Mutating an antibody against the CBM21 domain of glucoamylase 1

The target was the CBM21 domain of glucoamylase 1 from Rhizopus oryzae.

Target sequence: ASIPSSASVQLDSYNYDGSTFSGKIYVKNIAYSKKVTVIYADGSDNWNNNGNTIAASYSAPISGSNYEYWTFSASINGIKEFYIKYEVSGKTYYDNNNSANYQVS

Starting antibody Fv, numbered sequentially along each chain: VH: QVQLVQSGAEVKKPGASVKVSCKASGYTFTELDIHWVRQAPGQGLEWVGWIRPSDGKTFYAQKFRGRVTMTRDTSISTAYMELSRLRSDDTAVYYCARNGLMKLLNYFDYWGRGTLVTVSS VL: QAVLTQPPSVSGAPGQRVTISCTGSSSNIDGHFDVHWYQQLPGTAPKLLIYGDSIRSSGVPDRFSGSKSGTSASLAITGLQAEDEADYYCQSFDKSLKAKVFGGGTQLTVL

Backbone model:
Amino acid sequence: ASIPSSASVQLDSYNYDGSTFSGKIYVKNIAYSKKVTVIYADGSDNWNNNGNTIAASYSAPISGSNYEYWTFSASINGIKEFYIKYEVSGKTYYDNNNSANYQVS
Amino acid sequence: QVQLVQSGAEVKKPGASVKVSCKASGYTFTELDIHWVRQAPGQGLEWVGWIRPSDGKTFYAQKFRGRVTMTRDTSISTAYMELSRLRSDDTAVYYCARNGLMKLLNYFDYWGRGTLVTVSS
Amino acid sequence: QAVLTQPPSVSGAPGQRVTISCTGSSSNIDGHFDVHWYQQLPGTAPKLLIYGDSIRSSGVPDRFSGSKSGTSASLAITGLQAEDEADYYCQSFDKSLKAKVFGGGTQLTVL
Repeated sequence: ASIPSSASVQLDSYNYDGSTFSGKIYVKNIAYSKKVTVIYADGSDNWNNNGNTIAASYSAPISGSNYEYWTFSASINGIKEFYIKYEVSGKTYYDNNNSANYQVS
Repeated sequence: QVQLVQSGAEVKKPGASVKVSCKASGYTFTELDIHWVRQAPGQGLEWVGWIRPSDGKTFYAQKFRGRVTMTRDTSISTAYMELSRLRSDDTAVYYCARNGLMKLLNYFDYWGRGTLVTVSS
Repeated sequence: QAVLTQPPSVSGAPGQRVTISCTGSSSNIDGHFDVHWYQQLPGTAPKLLIYGDSIRSSGVPDRFSGSKSGTSASLAITGLQAEDEADYYCQSFDKSLKAKVFGGGTQLTVL
């Protein structure tokens, strides 16, 4: 995906090989202290936020933009779908793929 | 224009059962869970449970297990909640509510207008 | 007792700012579960105001805002108007109960 024009957080790419779930996230550099979390469902779901979370980590600035790369990687058996939560300066932003979430095949 | 249209008010005696309906329109009924929430007169909101219309799976709050049954009929996009062995403290408005589109956040984006169930001798 | 604690009532004059608190525990708010807020006008069903801690639902004016820190969440209402007089409920998920849980509700009076 391309750098967003306005979104504060947006998935760039992800990979899942059946055991390792990893990816890259565009994060708008709103303030130094940021918390970026991937929230996922693993098929035992009743559509609740039951602690299925992965912390993303800062990776690098993106030259010529107000965005940074953040990355995540975790061992997950059976991920089905996910969205991204970005907390900064007392505000929360989401990338939920236009309310559909990201589906993992 | 999502709508949840509920059945009318009911008056019941202690020991009876009541079945409330909730007809959904304006979205694909099988895509989102339906929750039931009640409110006794002058009191706050109390979650009863949910039903998943696609497969009929249910989950009930502990307080209601053994007395509540939730069902659905996907051919008419309708969810039902039945409460048995009614007591006077079951008098409440019973709401159905749709799970929000960000499914993993566990919030209710549209609500029915409520069904008053009065239990009196 | 409600799992989430809200003050029973708050009041403010037109044009003023009020906040409504919602305090939980490590099994809900502090366990990384989001907080949602509902407005219930007299004689009506609840209406979603805020979901995901701070996202306003469609049609909700920006004078309503939500925030969360630790075991507490807050709904702020600025520029109070007479039509804001209502009951307000916070709601989250509780991991121990495996249940959606509401605060006890807060009656807002506009003086």

All structures and outcomes here were computed rather than measured, and real binding may differ.

The first design, light-chain D34L, was predicted to impair binding relative to the starting antibody. It replaced an acidic side chain in CDR-L1 with a hydrophobic one of similar size. Neither antibody could be placed reliably on the target, so no contacts explained the difference. The starting sequence was kept.

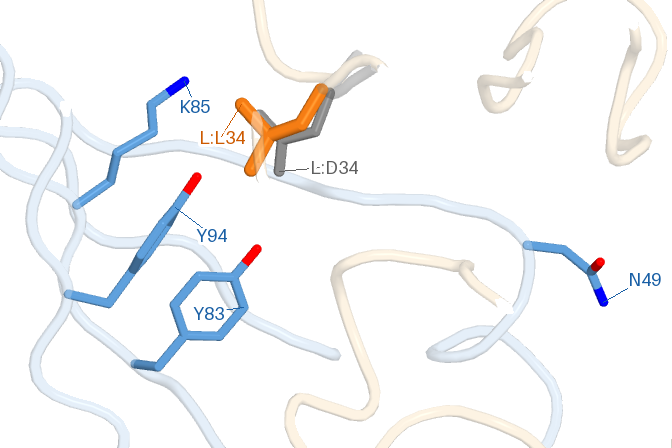
Light-chain D34L near target N49, Y83, K85 and Y94, with the old side chain gray, the new one orange and target residues blue. Only one of the repeated predictions is pictured each time, with dashes for its possible hydrogen bonds; the text goes by what most predictions agree on, which may be fewer bonds.

The heavy-chain L105M variant was predicted to associate with the target more readily than the starting antibody. Where the binding orientation had been uncertain, M105 in CDR-H3 now lay against target Y83 and Y94. Methionine is more flexible than leucine and its sulfur interacts well with aromatic rings, which may have suited this pair of tyrosines. This became the best design so far.

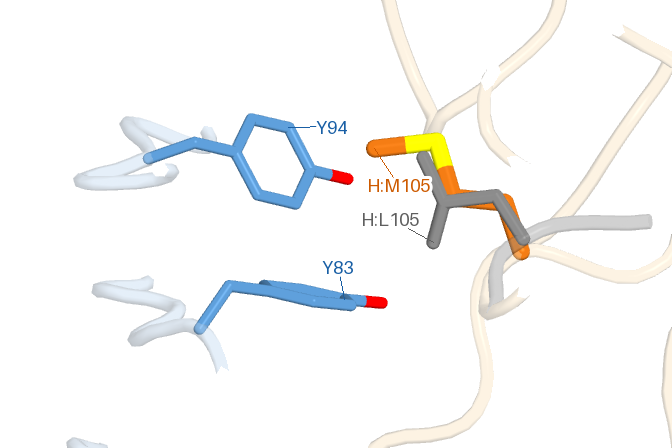
Heavy-chain L105M with target Y83 and Y94.

In the light-chain H32F variant, modelled recognition of the target was poorer. Both residues at this CDR-L1 position rested on target K35 and T37 and hydrogen-bonded through their backbone to target K85. Elsewhere, light-chain D53 lost its salt bridge to target K85, while the heavy chain gained bonds to target N48. The local contacts did not explain the decline, and the mutation was dropped.

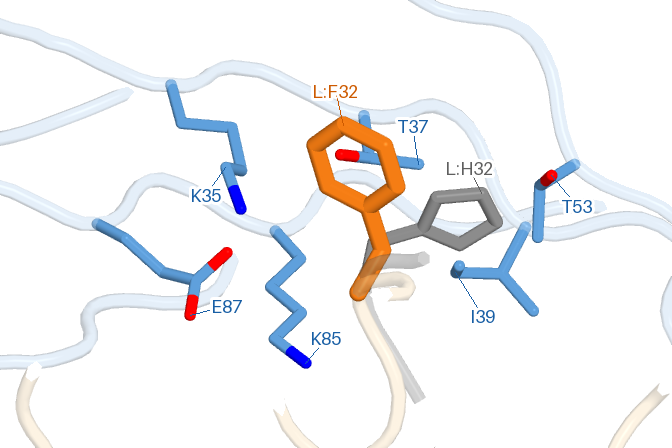
Light-chain H32F with target K35, T37, K85 and their neighbors.

A design combining heavy-chain D33A/R52K/M102W with light-chain S54N was expected to bind far more strongly than the best design so far. In CDR-H3, M102 had contacted target N96, whereas W102 also reached target Y83 and Y94 and hydrogen-bonded to target N101. Tryptophan can do both because it carries a hydrogen-bond donor on a broad ring. In CDR-L2, N54 turned a glancing contact with target T92 into close packing and a bond to its backbone. Heavy-chain positions 33 and 52 stayed against target W47, although R52K gave up a salt bridge to target D45. All four mutations were carried forward, and their individual shares could not be separated.

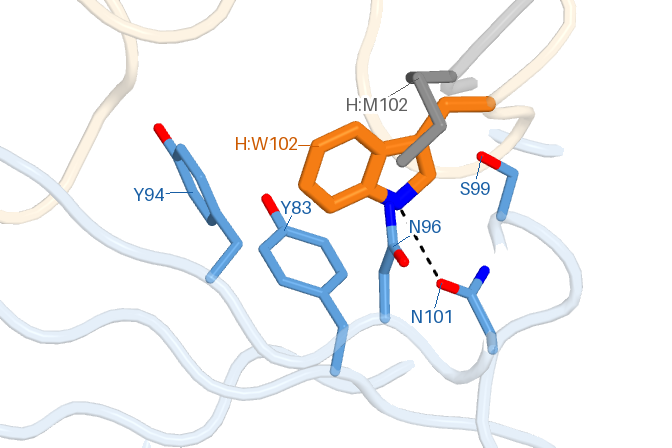
Heavy-chain M102W with target Y83, Y94, N96, S99 and N101.

Light-chain G31D made little difference to predicted binding. The CDR-L1 glycine had only grazed target K35, E87 and K85, and the aspartate formed a salt bridge with K35. However, light-chain H32, F33 and D34 each lost some packing, which may have offset the new charge pair. Glycine was retained.

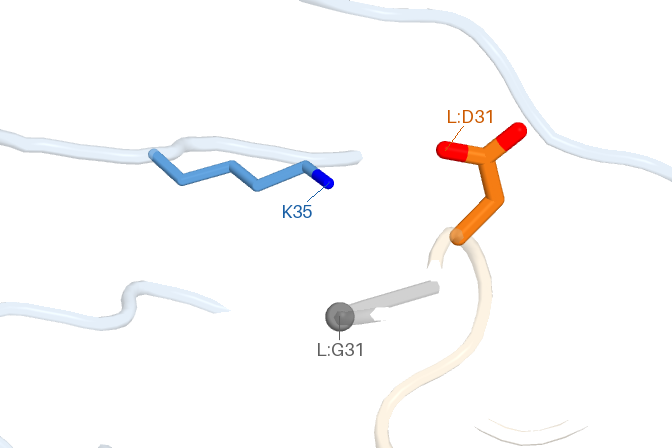
Light-chain G31D with target K35, the old binder laid onto the new pose.

With heavy-chain K57Y/L101G and light-chain F93L, the antibody was predicted to associate more readily than the best design so far. In CDR-H2, K57 had hardly reached target S44, while Y57 leaned on target D45. Heavy-chain position 101 remained marginal beside target S99. In CDR-L3, the smaller leucine shifted its packing from target N50 and G51 to N49 and N50. Heavy-chain W50 and K52 also gained contacts with target W47 and N46, suggesting a closer fit around this loop. All three mutations were kept.

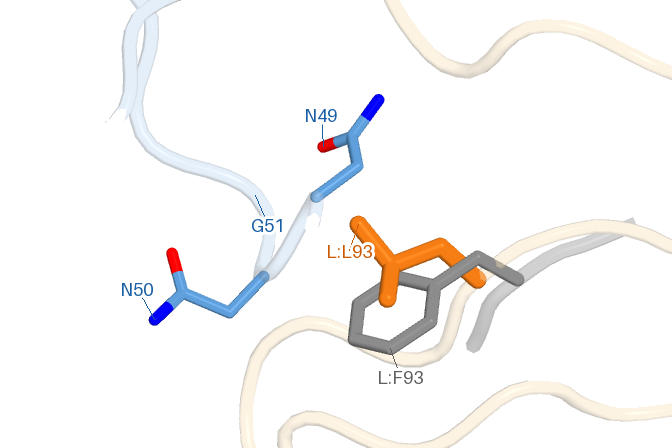
Light-chain F93L with target N49, N50 and G51.

In the design with heavy-chain A33D/K52R and light-chain L93F, all returns to starting residues, predicted recognition was poorer. Heavy-chain D33 gained a hydrogen bond to target N48, and light-chain F93 added contact with target G51. Yet heavy-chain positions 50, 52 and 103 all stopped packing against target W47. Covering that large aromatic side chain plausibly mattered more than the added contacts, and the reversions were discarded.

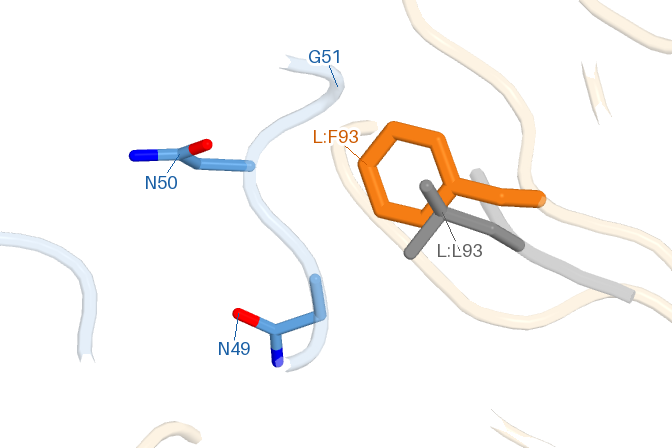
Light-chain L93F with target N49, N50 and G51.

The light-chain I29S variant was expected to bind more strongly than the best design so far. I29 in CDR-L1 had made no lasting contact, whereas S29 hydrogen-bonded to target K35. Because this bond came from the antibody's backbone, the smaller side chain may have helped indirectly, by letting the loop settle differently. The mutation was carried forward.

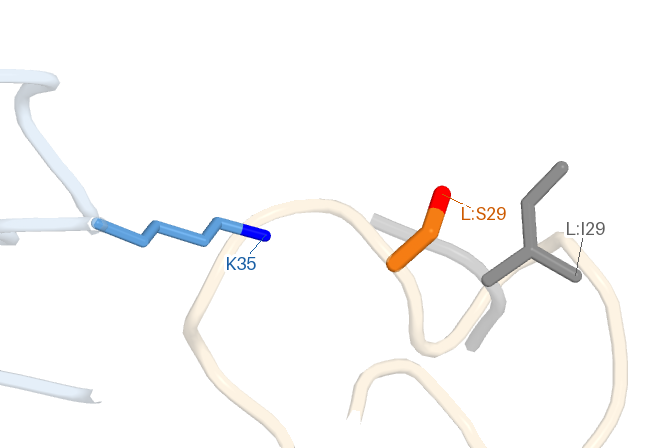
Light-chain I29S with target K35.

Heavy-chain W50N/N106H with light-chain K95F/K100L amounted to a predicted impairment. Heavy-chain W50 had covered target N46, W47 and N48, but asparagine offered just a hydrogen bond to N48. Light-chain L100 could not make the lysine's bond to target N48, and light-chain D34 lost its bond to target Y83. Heavy-chain H106 and light-chain F95 added packing along the target loop, apparently too little to compensate. The set was dropped.

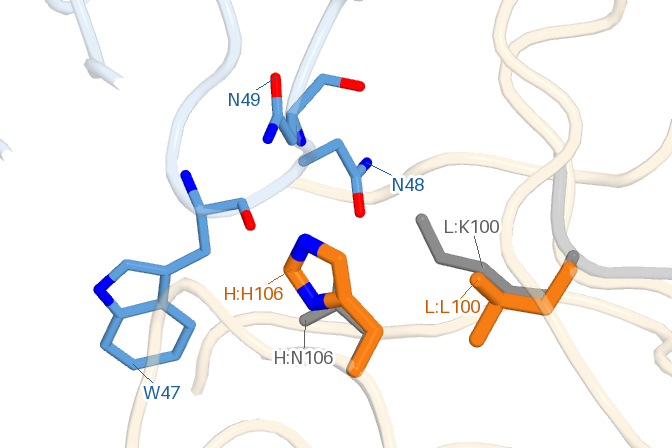
Heavy-chain N106H and light-chain K100L with target W47, N48 and N49.

The heavy-chain Y57K variant was modelled as associating about as readily as the best design so far. The tyrosine had by now come to rest on target N46, and the restored lysine only brushed target S44. That contact seemed dispensable, hinting that the earlier gain owed more to heavy-chain L101G or light-chain F93L than to heavy-chain K57Y. Tyrosine stayed.

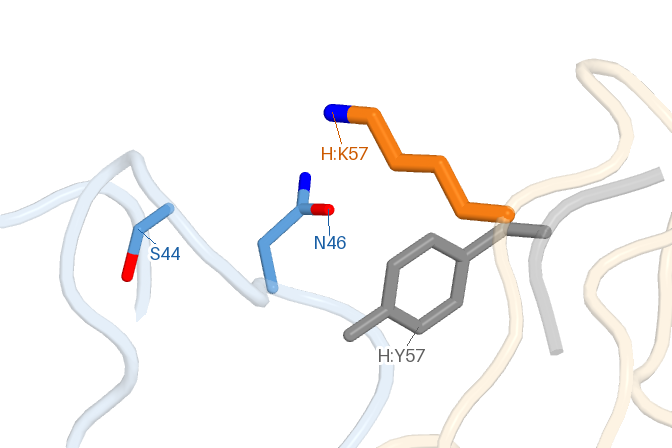
Heavy-chain Y57K with target S44 and N46.

In the light-chain D30T/F33D/D53Y/K98R variant, computed recognition was far poorer. CDR-L1 positions 30 and 33 lost the bonds from their backbone to target T53 and K85. In CDR-L2, Y53 removed a negative charge from beside target E87 but also lost the hydrogen bond to target T92. R98 in CDR-L3 gained a salt bridge to target D45, which seemingly could not make up for the loosened hold on the target's strands. None of these mutations was kept.

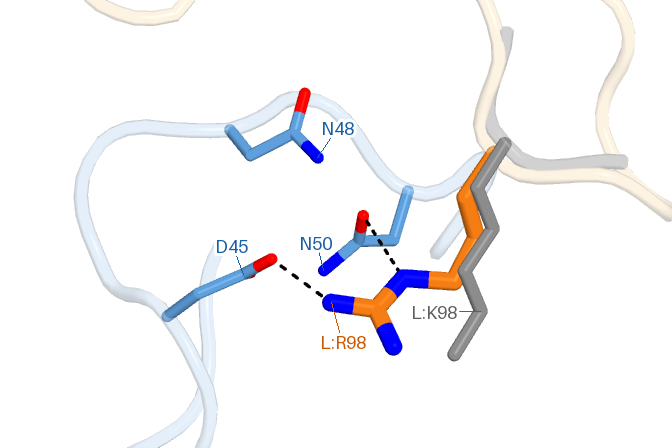
Light-chain K98R with target D45, N48 and N50.

Light-chain K100R was expected to give binding on par with the best design so far. The CDR-L3 lysine had hydrogen-bonded to target N48, and arginine bonded to the backbone of target N49 instead. Either long, positively charged donor appeared able to find a partner in this loop. Lysine was retained.

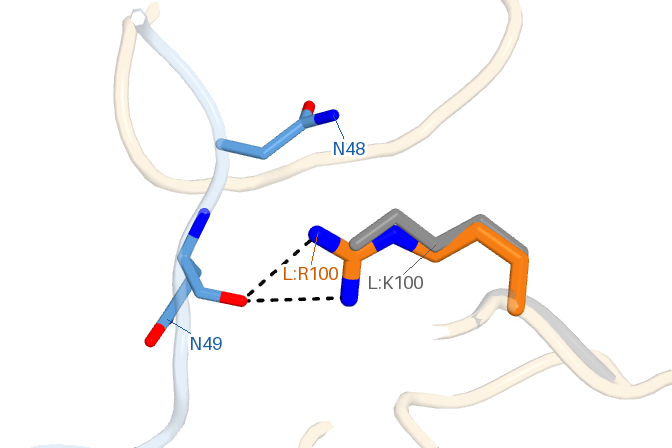
Light-chain K100R with target N48 and N49.

Heavy-chain E31M/K52H/W102Y with light-chain H32D brought a large predicted impairment. Heavy-chain Y102 still touched target N96 and S99 but lost target Y83, Y94 and the bond to N101. Heavy-chain H52 bonded to target W47 in place of N46, and heavy-chain position 31 remained peripheral. Light-chain D32 traded packing on target G51 for a salt bridge to target K35. The CDR-H3 losses were a plausible cause, though no mutation was isolated, and the design was set aside.

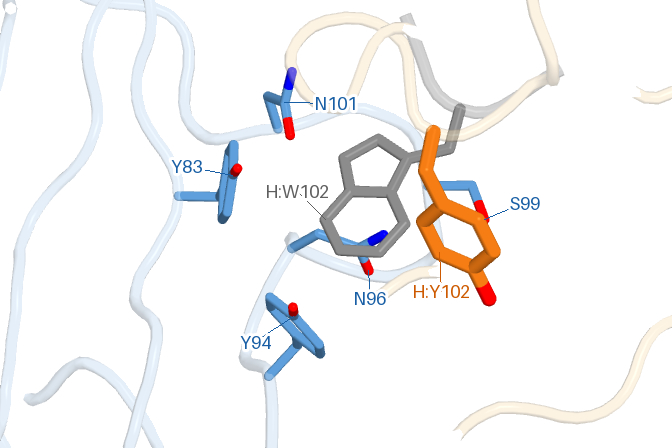
Heavy-chain W102Y with target Y83, Y94, N96, S99 and N101.

Light-chain H32F, tried again on the newer background, gave a variant predicted to associate about as readily as the best design so far. Histidine had lain on target G51, while phenylalanine found no stable partner. CDR-L1 lost backbone bonds to target K35 and K85, but light-chain F33 gained packing on target G51 and T53, perhaps in compensation. The same mutation had been unfavorable earlier, so its effect appeared to depend on its surroundings. Histidine stayed.

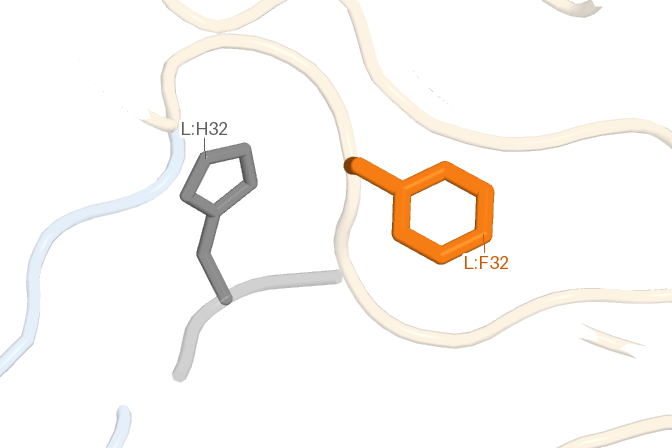
Light-chain H32F, the old binder laid onto the new pose, with no target residue close enough to draw.

With heavy-chain N106H and light-chain D34Y/K100Y, predicted recognition was far poorer, and the antibody no longer had a well-defined position on the target. Heavy-chain N106 had bonded to the backbone of target W47 and N49, and light-chain K100 to target N48. Light-chain D34 had hydrogen-bonded to target Y83 and Y94 and paired with the charge of target K85. Bulkier rings may have disrupted these polar networks, but there were no dependable new contacts to confirm this. The mutations were discarded.

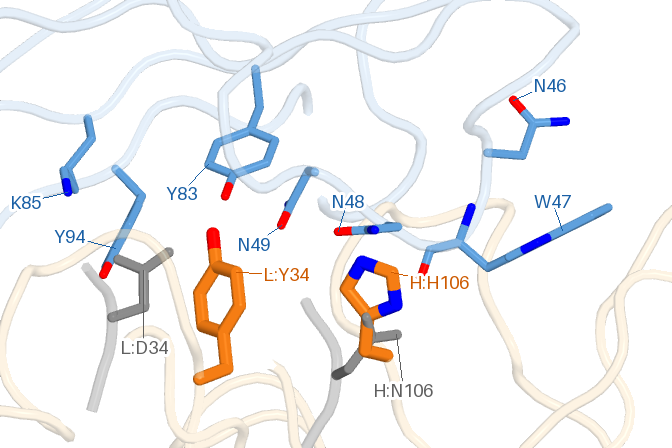
Heavy-chain N106H and light-chain D34Y with target N46 to N49, Y83, K85 and Y94.

The heavy-chain W102A variant was expected to bind more weakly than the best design so far. Alanine only skimmed target N96 and S99, losing both the packing on target Y83 and Y94 and the hydrogen bond to target N101. This single mutation indicated that the side chain contributed, without revealing which interaction mattered. Tryptophan was kept.

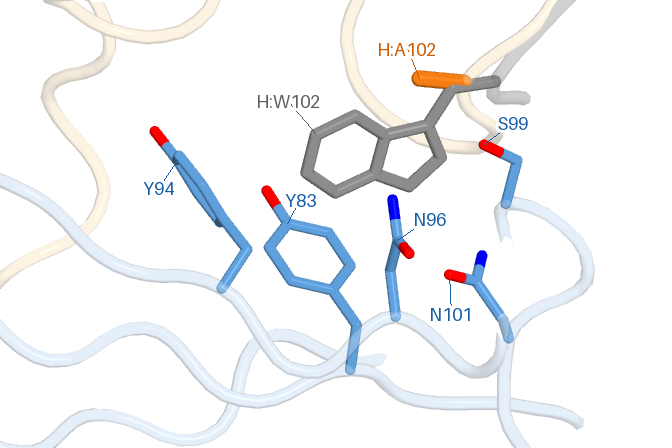
Heavy-chain W102A with target Y83, Y94, N96, S99 and N101.

Heavy-chain K103R with light-chain D30F/G31D/L93V was computed to impair binding. Heavy-chain R103 lay against target W47 as the lysine had. Light-chain D31 gained a salt bridge and a backbone bond to target K35, but light-chain positions 29, 30 and 31 lost their previous backbone bonds to target K35, T53 and K85. The shorter light-chain V93 largely withdrew from target N49 and N50. Either group of losses could have been responsible, and the design was dropped.

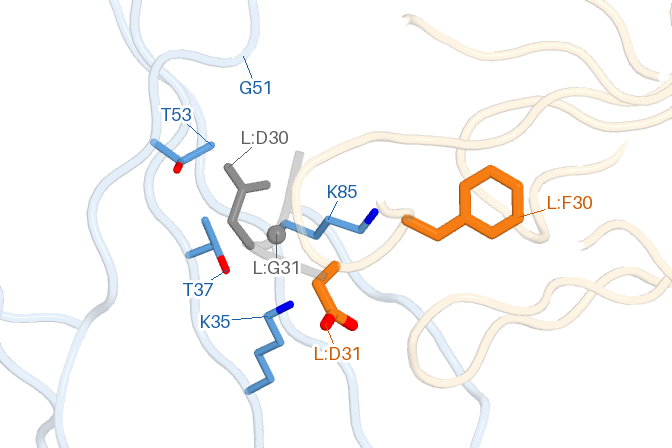
Light-chain D30F/G31D with target K35, T37, G51, T53 and K85.

The heavy-chain W102N variant was predicted to associate about as readily as the best design so far. Asparagine gave up the tryptophan's packing but preserved the hydrogen bond to target N101. Methionine, tyrosine and alanine had all lacked that bond, so it may have mattered more than sheer size at this position. With no clear gain, tryptophan stayed.

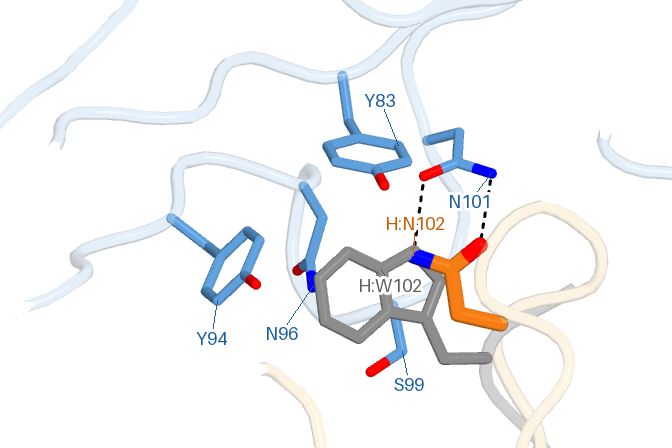
Heavy-chain W102N with target Y83, Y94, N96, S99 and N101.

In the variant with heavy-chain K103R alone, modelled recognition was intact. Lysine and arginine both lay against target W47, as long cationic side chains often do with aromatic rings. This pointed to the light-chain mutations as the likelier source of the decline when K103R had accompanied them. Lysine was retained.

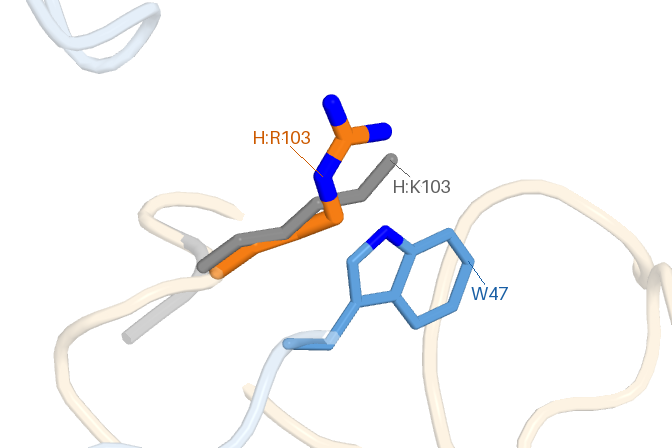
Heavy-chain K103R with target W47.

The best design overall was the one reached with light-chain I29S. It carried heavy-chain D33A/R52K/K57Y/L101G/M102W/L105M and light-chain I29S/S54N/F93L, had a confidently modelled interface, and was predicted to bind far better than the starting antibody.

Final sequence: VH: QVQLVQSGAEVKKPGASVKVSCKASGYTFTELAIHWVRQAPGQGLEWVGWIKPSDGYTFYAQKFRGRVTMTRDTSISTAYMELSRLRSDDTAVYYCARNGGWKLMNYFDYWGRGTLVTVSS VL: QAVLTQPPSVSGAPGQRVTISCTGSSSNSDGHFDVHWYQQLPGTAPKLLIYGDNIRSSGVPDRFSGSKSGTSASLAITGLQAEDEADYYCQSLDKSLKAKVFGGGTQLTVL

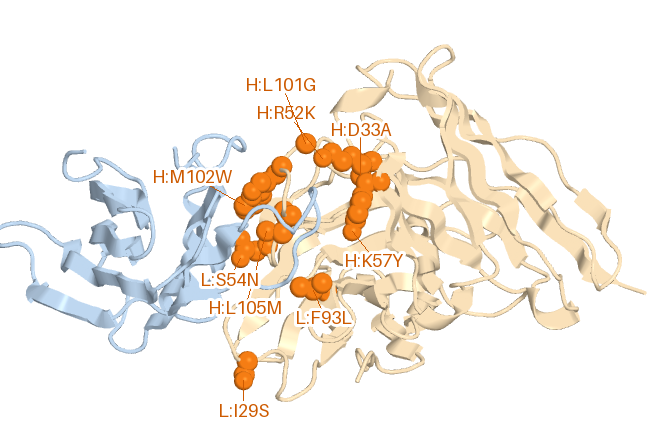
The whole final complex, with the target pale blue, the antibody pale orange and side chains that differ from the start as orange spheres.

Taken together, the predictions favored a binder that engaged both aromatic patches of this site. At target Y83 and Y94, they favored a flexible methionine at heavy-chain 105 and an aspartate at light-chain 34, which bonded to both tyrosines and to target K85. Nearby, heavy-chain 102 was best served by a side chain able to hydrogen-bond to target N101, either tryptophan or asparagine. Around target W47 and its asparagine-rich loop, the favored designs had tryptophan at heavy-chain 50, lysine at 52, lysine or arginine at 103 and asparagine at 106, along with leucine at light-chain 93 and lysine or arginine at 100. Along the target's strands, they had a small serine at light-chain 29, a CDR-L1 backbone within reach of target K35, T53 and K85, and polar residues at light-chain 53 and 54 bonding to target T92. Several of these preferences rested only on combined mutations.

The predictions disfavored leucine at light-chain 34, alanine at heavy-chain 102, and combinations that uncovered target W47, put bulky rings into the polar networks or changed several CDR-L1 residues at once. A new salt bridge was no sure sign of progress, since the designs whose mutations formed one with target K35 or D45 were at best unchanged in predicted binding.